Designing a nanobody against the UPF0248 protein DRO23_05000

A surface that mixes aromatic, aliphatic and charged side chains poses a chemical problem: a binder must cover the nonpolar groups without leaving nearby charges stripped of water and unpaired. The UPF0248 protein DRO23_05000 from Thermoprotei presented such a site, spread over strands, a loop and a helix. All structures here were computed, and every verdict on binding came from a prediction about the interface, not a measurement.

Target sequence: MKKSAIRETLNRLLWDPKYKHSREHVIEYKHRENSREVIKKIYIKDIISIGGWYIIVKCGEREKVVPFHRITRIISQEGRVLWAKA

Starting nanobody: EVQLVESGGGLVRAGGSLRLSCAASLRGGRYRMLETGWFRQDPGKEREFVAAIDMRSGETSYPDSVKGRFTISKDNARNAVYLQMNNLKPEDTAVYYCAVVVFDRRRRRYEDYWGQGTQVTVSS

Predicted starting complex, target first:
């Protein structure tokens, strides 16, 4: 996985004025629950911070670290795959 | 400030094992550790993700290249994280770095810190 590609994509979707409506795009990431791997979804607008290898997201009333390697896809509100893990 | 010290690297034959340690030195009243990971890098290449652990839940992550061979674990009382590496292969040869994501309560922001790295060399 190219970390710079996903970080650049996230920064563009979150901060570039040309993409301001992109904040309703969905990020899918892997999460383990009771020895099961499930896919969870958050919106771009829920990102609080983008670091060098992670994002911080608001999950309900708590904040969570999601490392880039758990992110599997970014999907537009129209259903297009904007980024996918190789 | 946050300081990470890696140890446990060295030279080992293929099929062997090594255990890496990463000890964090930080002020617990100021910094909260959130996620710790191991990365590795060959000269001239990008750093490769190896393992990560959520410091609260213990949830772990691995890429396919090391899954089943490497195990990350934590010891919150010691602010330490370990990487048990079994069945080592020559392609595992690299400098291994630990990294931690923290919340800095004084600056009220998320930051990450990196160790200086420890060499792992696996001979055929």
């Amino acid at each position: 996985m190219k970390k710079s590609a996903i970080r650049e994509t996230l920064n563009r979707l979150l901060w570039d004025p040309k993409y301001k409506h992109s904040r309703e795009h969905v990020i899918e990431y892997k999460h383990r629950e009771n020895s099961r791997e499930v896919i969870k979804k958050i919106y771009i607008k829920d990102i609080i911070s983008i670091g060098g290898w992670y994002i911080i997201v608001k999950c309900g009333e708590r904040e969570k670290v999601v490392p880039f390697h758990r992110i599997t896809r970014i999907i537009s509100q129209e259903g297009r795959v904007l980024w996918a893990k190789a | 400030e946050v300081q990470l010290v890696e140890s446990g690297g060295g030279l080992v034959r293929a099929g062997g094992s090594l255990r890496l340690s990463c000890a964090a030195s930080l002020r617990g009243g100021r910094y909260r550790m959130l996620e710790t990971g191991w990365f590795r890098q060959d000269p001239g290449k990008e750093r490769e993700f190896v393992a990560a652990i959520d410091m609260r839940s213990g949830e772990t992550s691995y890429p396919d290249s090391v899954k089943g061979r490497f195990t990350i674990s934590k010891d919150n009382a010691r602010n330490a994280v370990y990487l048990q590496m079994n069945n080592l292969k020559p392609e595992d040869t690299a400098v291994y770095y630990c990294a931690v994501v923290v919340f800095d309560r004084r600056r009220r922001r998320y930051e990450d810190y990196w160790g200086q790295g420890t060499q792992v060399t696996v001979s055929s």

Residues are numbered sequentially along each chain, not by an antibody convention. The target's site included W53 in the loop, Y54, I56, E63, V65 and P67 in strands, and H69 and R70 in the helix. Each trial made one mutation in the incumbent, the best nanobody so far, which was replaced only when a variant came out ahead.

Trial 1. V101R, in CDR3, came out far behind in the prediction. Valine had rested against the target's W53, Y54 and V65, whereas the arginine variant could not be placed reliably. A long, charged side chain probably fitted poorly among these largely nonpolar neighbours.

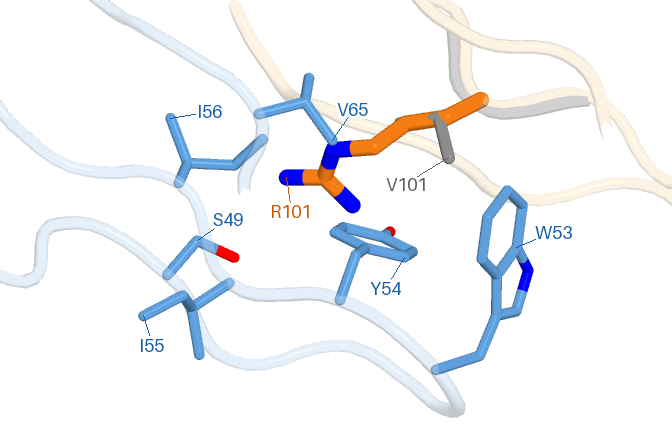
V101R laid onto the earlier design's pose, with the old side chain gray, the new one orange, and target residues including W53, Y54 and V65 blue. Each close-up shows one of several predicted models, with close polar atoms joined by dashes; some don't hold up in repeat predictions, and the text doesn't count them.

Trial 2. E35M, in CDR1, had a positive predicted effect and was carried forward. Methionine gave up glutamate's salt bridge to target R70, but kept the packing on W53 and P67 and added V65. Target E63 also gained a salt bridge from binder R32 and, at its backbone, a hydrogen bond from binder R56. Covering the nonpolar patch was apparently worth more than the original charge pair.

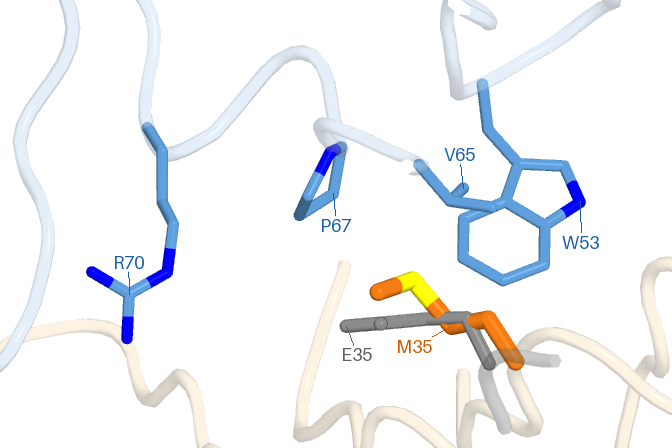
E35M beside target W53, V65, P67 and R70.

Trial 3. D112S, in CDR3, left the prediction about level. Serine still lay against target Y54 but lacked aspartate's hydrogen bond to W53, and binder R56 released the backbone of target E63. Neither bond seemed essential in this design.

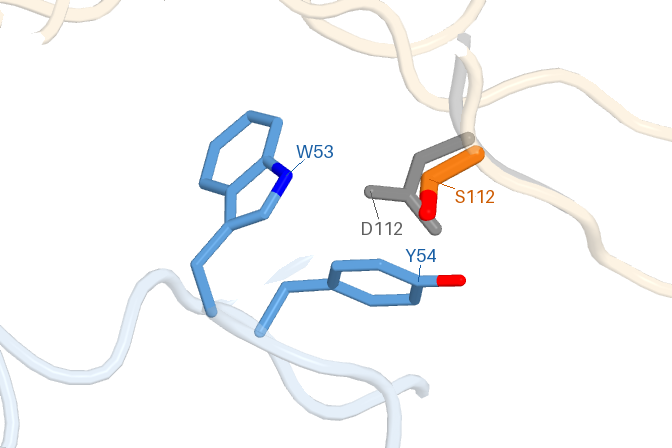
D112S with target W53 and Y54.

Trial 4. S61Y, in CDR2, made the nanobody less likely to bind, by the model. Tyrosine leaned on target P67 and R70 but lost serine's hydrogen bond to R70. Binder E59 also lost its contacts with target R32 and its salt bridge to R70, suggesting that the ring disturbed a polar network.

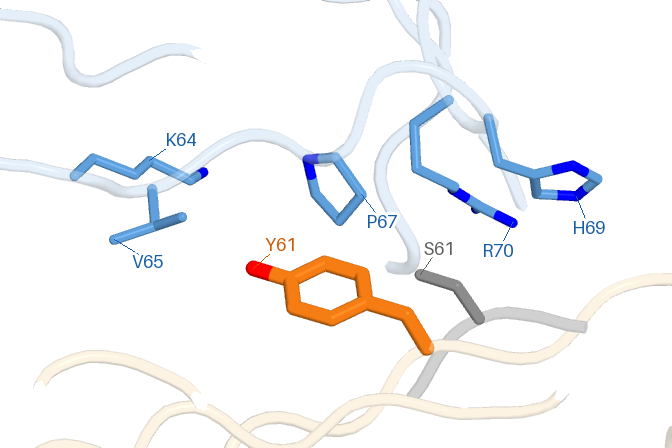
S61Y near target P67, H69 and R70.

Trial 5. R56Q, in CDR2, had a roughly neutral predicted effect. Arginine had sat near the like-charged target R62 while bonding to the backbone of E63. Glutamine made no lasting contact, and the salt bridge from binder R32 to target E63 disappeared. Relief from repulsion may have offset these losses.

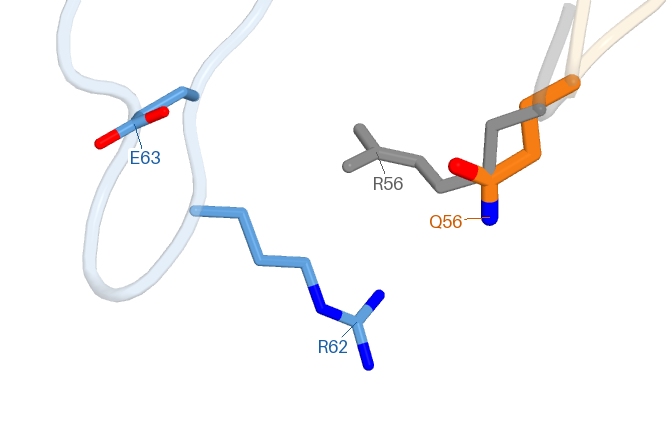
R56Q with target R62 and E63.

Trial 6. S57T, in CDR2, came out about even with the incumbent in the prediction. Neither residue engaged the target consistently, so the extra methyl group presumably had little to act on. The bond from binder R56 to target E63 vanished without evident cost.

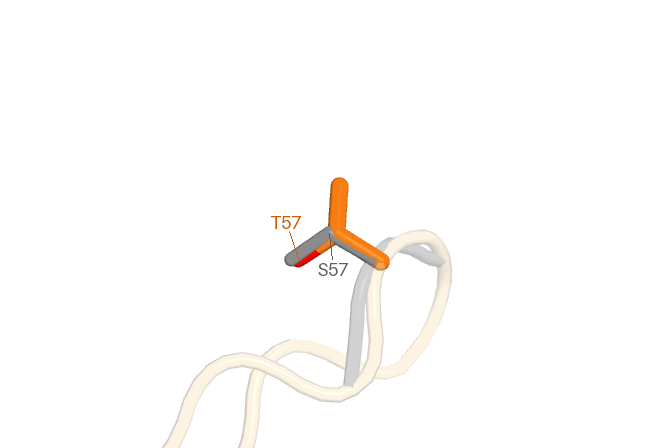
S57T, with no target residue close enough to draw.

Trial 7. L34K, in CDR1, left the nanobody about as likely to bind, by the model. Lysine packed against target V65 as leucine had, perhaps using its hydrocarbon stem, although binder R32 and R56 both lost their links to target E63.

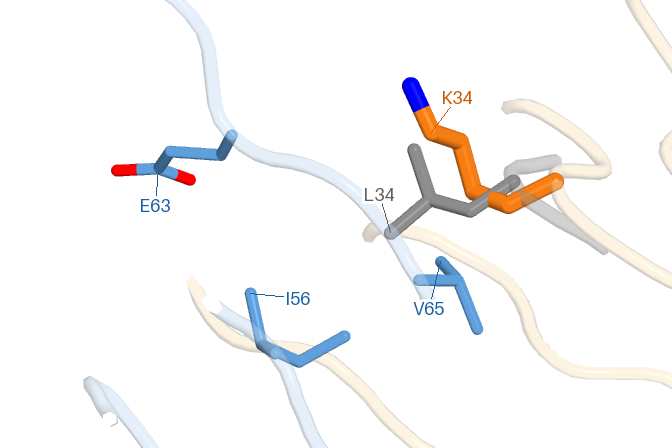
L34K beside target I56, E63 and V65.

Trial 8. Y110R, in CDR3, had a strongly negative predicted effect. Tyrosine had lain across target I56 and E63; arginine kept the I56 contact and formed a salt bridge with E63. Meanwhile binder R32 and R56 let go of E63, and binder E59 lost a hydrogen bond to target H31. The new charge pair apparently could not make up for the missing ring and these other changes.

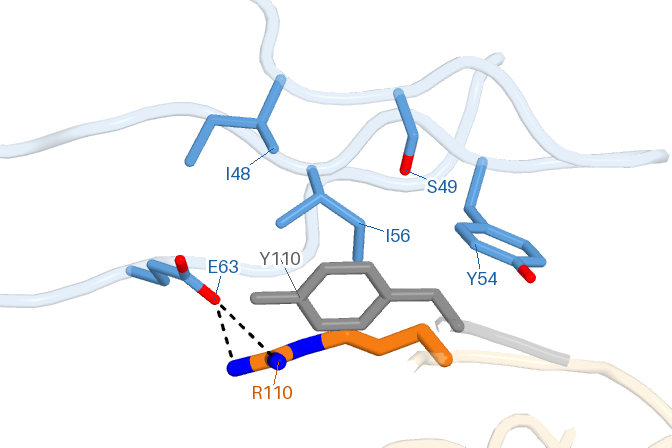
Y110R among target Y54, I56 and E63.

Trial 9. E111P, in CDR3, came out ahead in the prediction and joined E35M in the incumbent. Like glutamate, proline only grazed target Y54. However, its binder neighbours Y110 and D112 gained backbone hydrogen bonds to Y54, while binder R56 lost its bond to target E63. Proline restricts backbone rotation and may have held the loop in a shape suited to the target's strand.

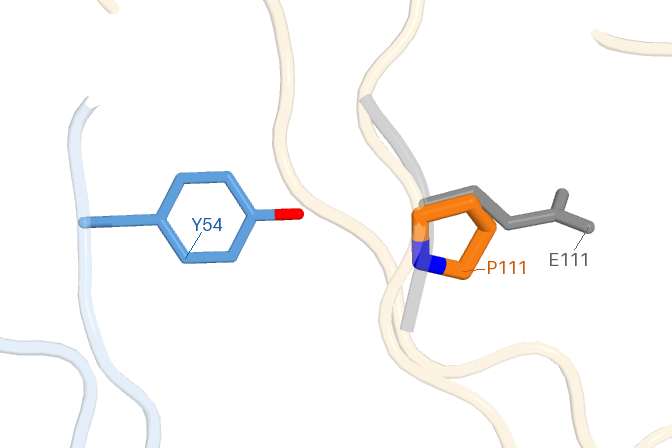
E111P with target Y54.

Trial 10. D112L made binding far less likely, by the model. Aspartate had hydrogen-bonded to target W53 and met Y54 through both packing and a backbone bond. With leucine, no dependable arrangement of the complex emerged. Since serine had been tolerated in the earlier incumbent, bulk or lost polarity was a likelier cause than lost charge alone.

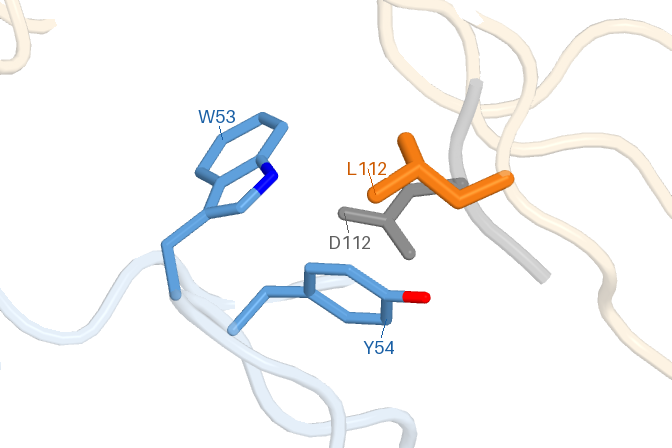
D112L beside target W53 and Y54.

Trial 11. Y110V fell behind in the prediction. Valine retained the backbone bond to target Y54 and the contact with I56 but no longer reached E63. Binder D112 lost its backbone bond to Y54, and binder W114 came away from target W53. The larger tyrosine may have helped to seat the rest of the loop.

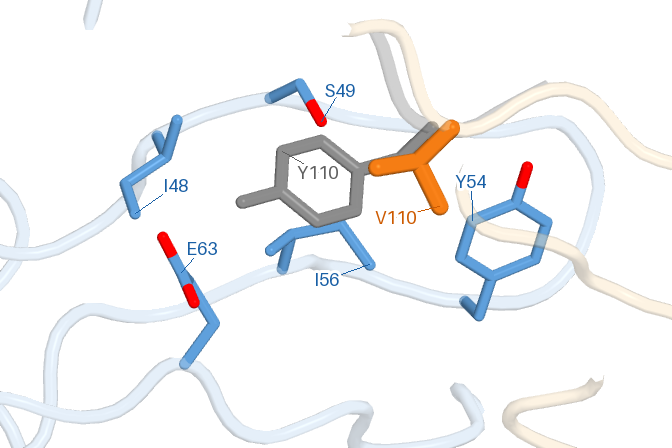
Y110V with target Y54, I56 and E63.

Trial 12. For Y110N, the predicted effect was negative. Asparagine likewise held on to target Y54 and I56 but missed E63, and binder D112 again lost its backbone bond. Charged, aliphatic and small polar replacements had all fallen short, pointing to a preference for tyrosine's broad ring.

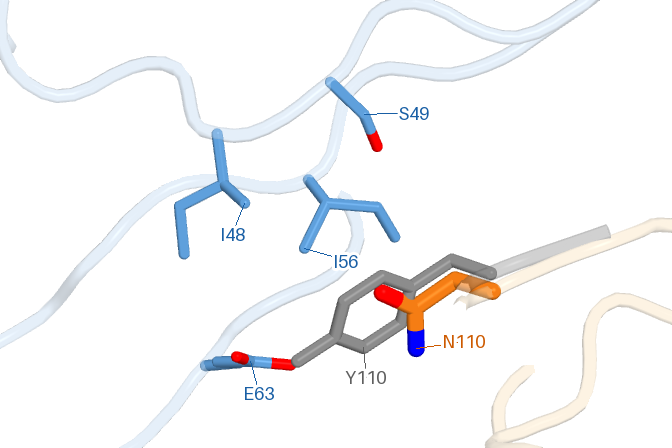
Y110N near target I48, S49, I56 and E63.

Trial 13. M35E, which restored the starting residue, came out behind in the prediction. Glutamate touched target W53 and V65 but lost P67, and its original salt bridge to R70 did not return. Binder E59 stopped packing against R70, and binder T60 and S61 lost their hydrogen bonds to it. This supported the inference that position 35 suited a nonpolar side chain.

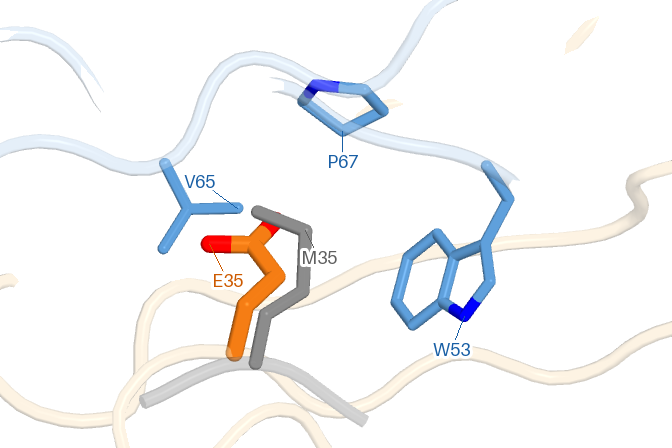
M35E with target W53, V65 and P67.

Trial 14. V101W left the nanobody much less likely to bind, by the model. Valine had nestled against target W53 and Y54, but with tryptophan the binding geometry became uncertain. Together with V101R, this suggested too little room for a large side chain, whether charged or hydrophobic.

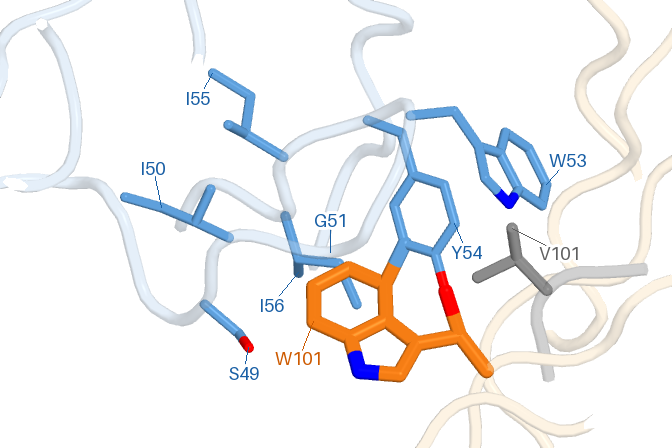
V101W among target residues including W53, Y54 and I56.

Trial 15. The predicted effect of D112K was strongly negative. Whereas aspartate had bonded to target W53 and Y54, the lysine variant yielded no trustworthy placement. Charge reversal may have contributed, but the similar result with leucine implied that size also mattered.

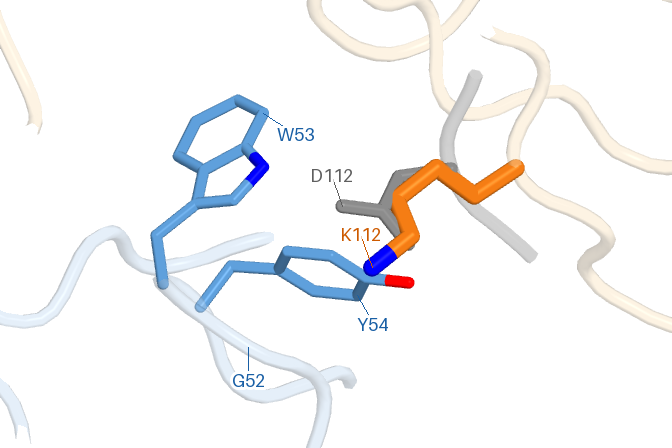
D112K beside target G52, W53 and Y54.

Trial 16. E59Y, in CDR2, trailed the incumbent in the prediction. Tyrosine packed against target H31, R32 and R70 and kept the bond to the R32 backbone, but lost glutamate's hydrogen bond to H31 and salt bridge to R70. Binder T60 and S61 also lost their bonds to R70. The carboxylate probably helped to organize this polar region.

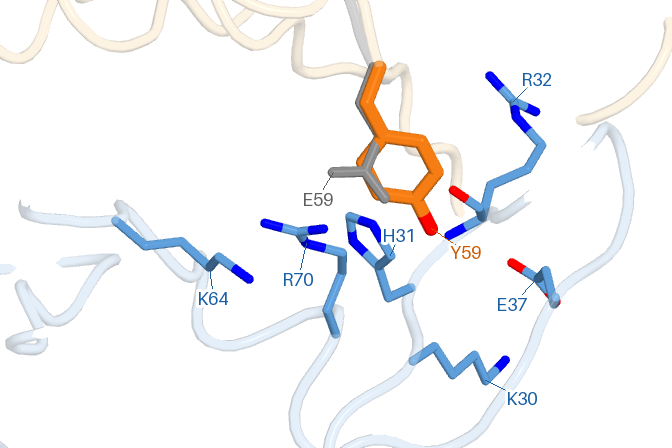
E59Y with target H31, R32 and R70.

Trial 17. G37D, in CDR1, made little predicted difference. Glycine had scarcely reached target W53; aspartate packed against it and hydrogen-bonded to H69. Binder V101 and D112 gained packing on target V65 and W53, respectively. However, binder M35 left W53, and binder T60 and Y62 lost their respective backbone bonds to target R70 and H69. Gains and losses seemed to cancel.

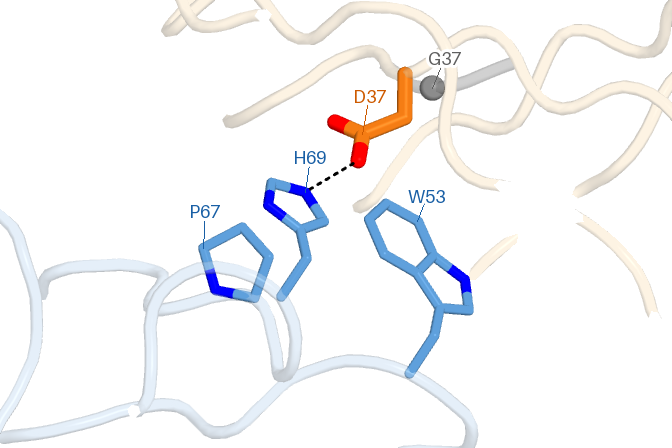
G37D near target W53, P67 and H69.

Trial 18. T36V, in CDR1, finished about level in the prediction. Threonine and the similarly shaped valine both merely brushed target W53. A salt bridge appeared between binder E59 and target K64, and the contacts did not explain why it brought no benefit.

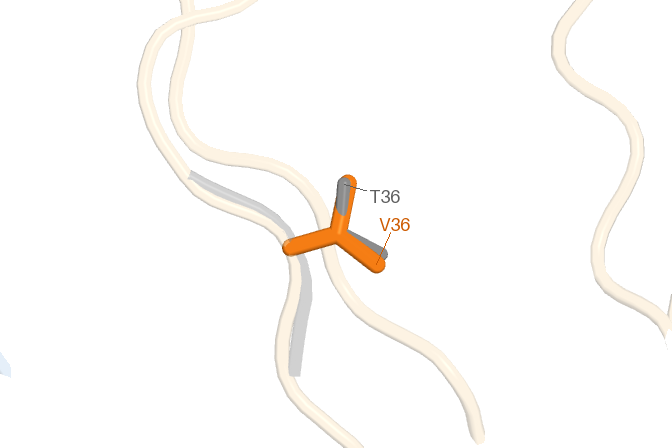
T36V, with no target residue near enough to show.

Trial 19. With T36Y, the predicted effect was about neutral. Tyrosine, like threonine, made only glancing contact with target W53, suggesting that this side chain lay largely outside the interface.

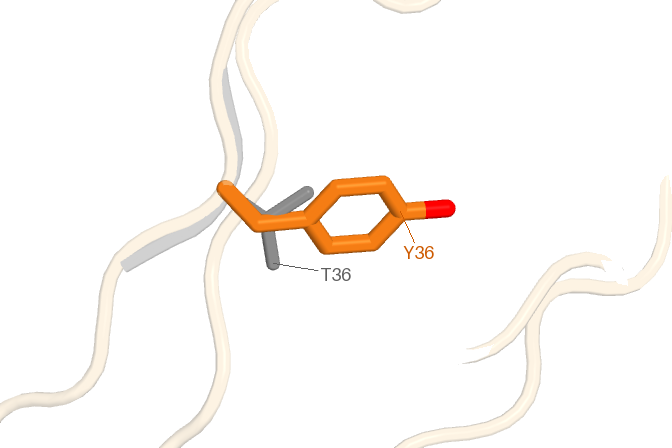
T36Y, with no target residue within drawing distance.

The best design was E35M+E111P. It came out far ahead of the starting nanobody in the prediction, with moderate confidence in its modelled interface.

Final sequence: EVQLVESGGGLVRAGGSLRLSCAASLRGGRYRMLMTGWFRQDPGKEREFVAAIDMRSGETSYPDSVKGRFTISKDNARNAVYLQMNNLKPEDTAVYYCAVVVFDRRRRRYPDYWGQGTQVTVSS

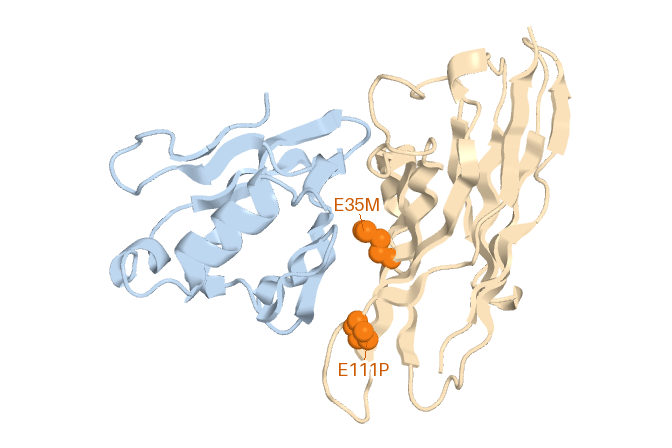
The whole final complex, with the target pale blue, the binder pale orange, and the side chains changed by E35M+E111P as orange spheres.

The predictions favored a binder that surrounded target W53 with nonpolar side chains, here M35, F39, A99, V101 and W114. At binder position 35, methionine was preferred to glutamate and extended this cover over target V65 and P67. In CDR3, the favored pattern was a compact valine at 101, a tyrosine at 110 across target I56 and E63, a proline at 111 flanked by backbone bonds to target Y54, and a small polar residue at 112. Around target H31, R32 and R70, the preference was for polar partners: an acidic side chain at binder position 59 and a small hydrogen-bonding one at 61.

The predictions argued against bulky replacements at binder positions 61, 101 and 112, and against removing the ring at 110 or the charge at 59. The mutations tried at 34, 36, 37, 56 and 57 were tolerated but offered no gain. Overall, close nonpolar packing and an intact polar network appeared to count for more in predicted binding than an added salt bridge.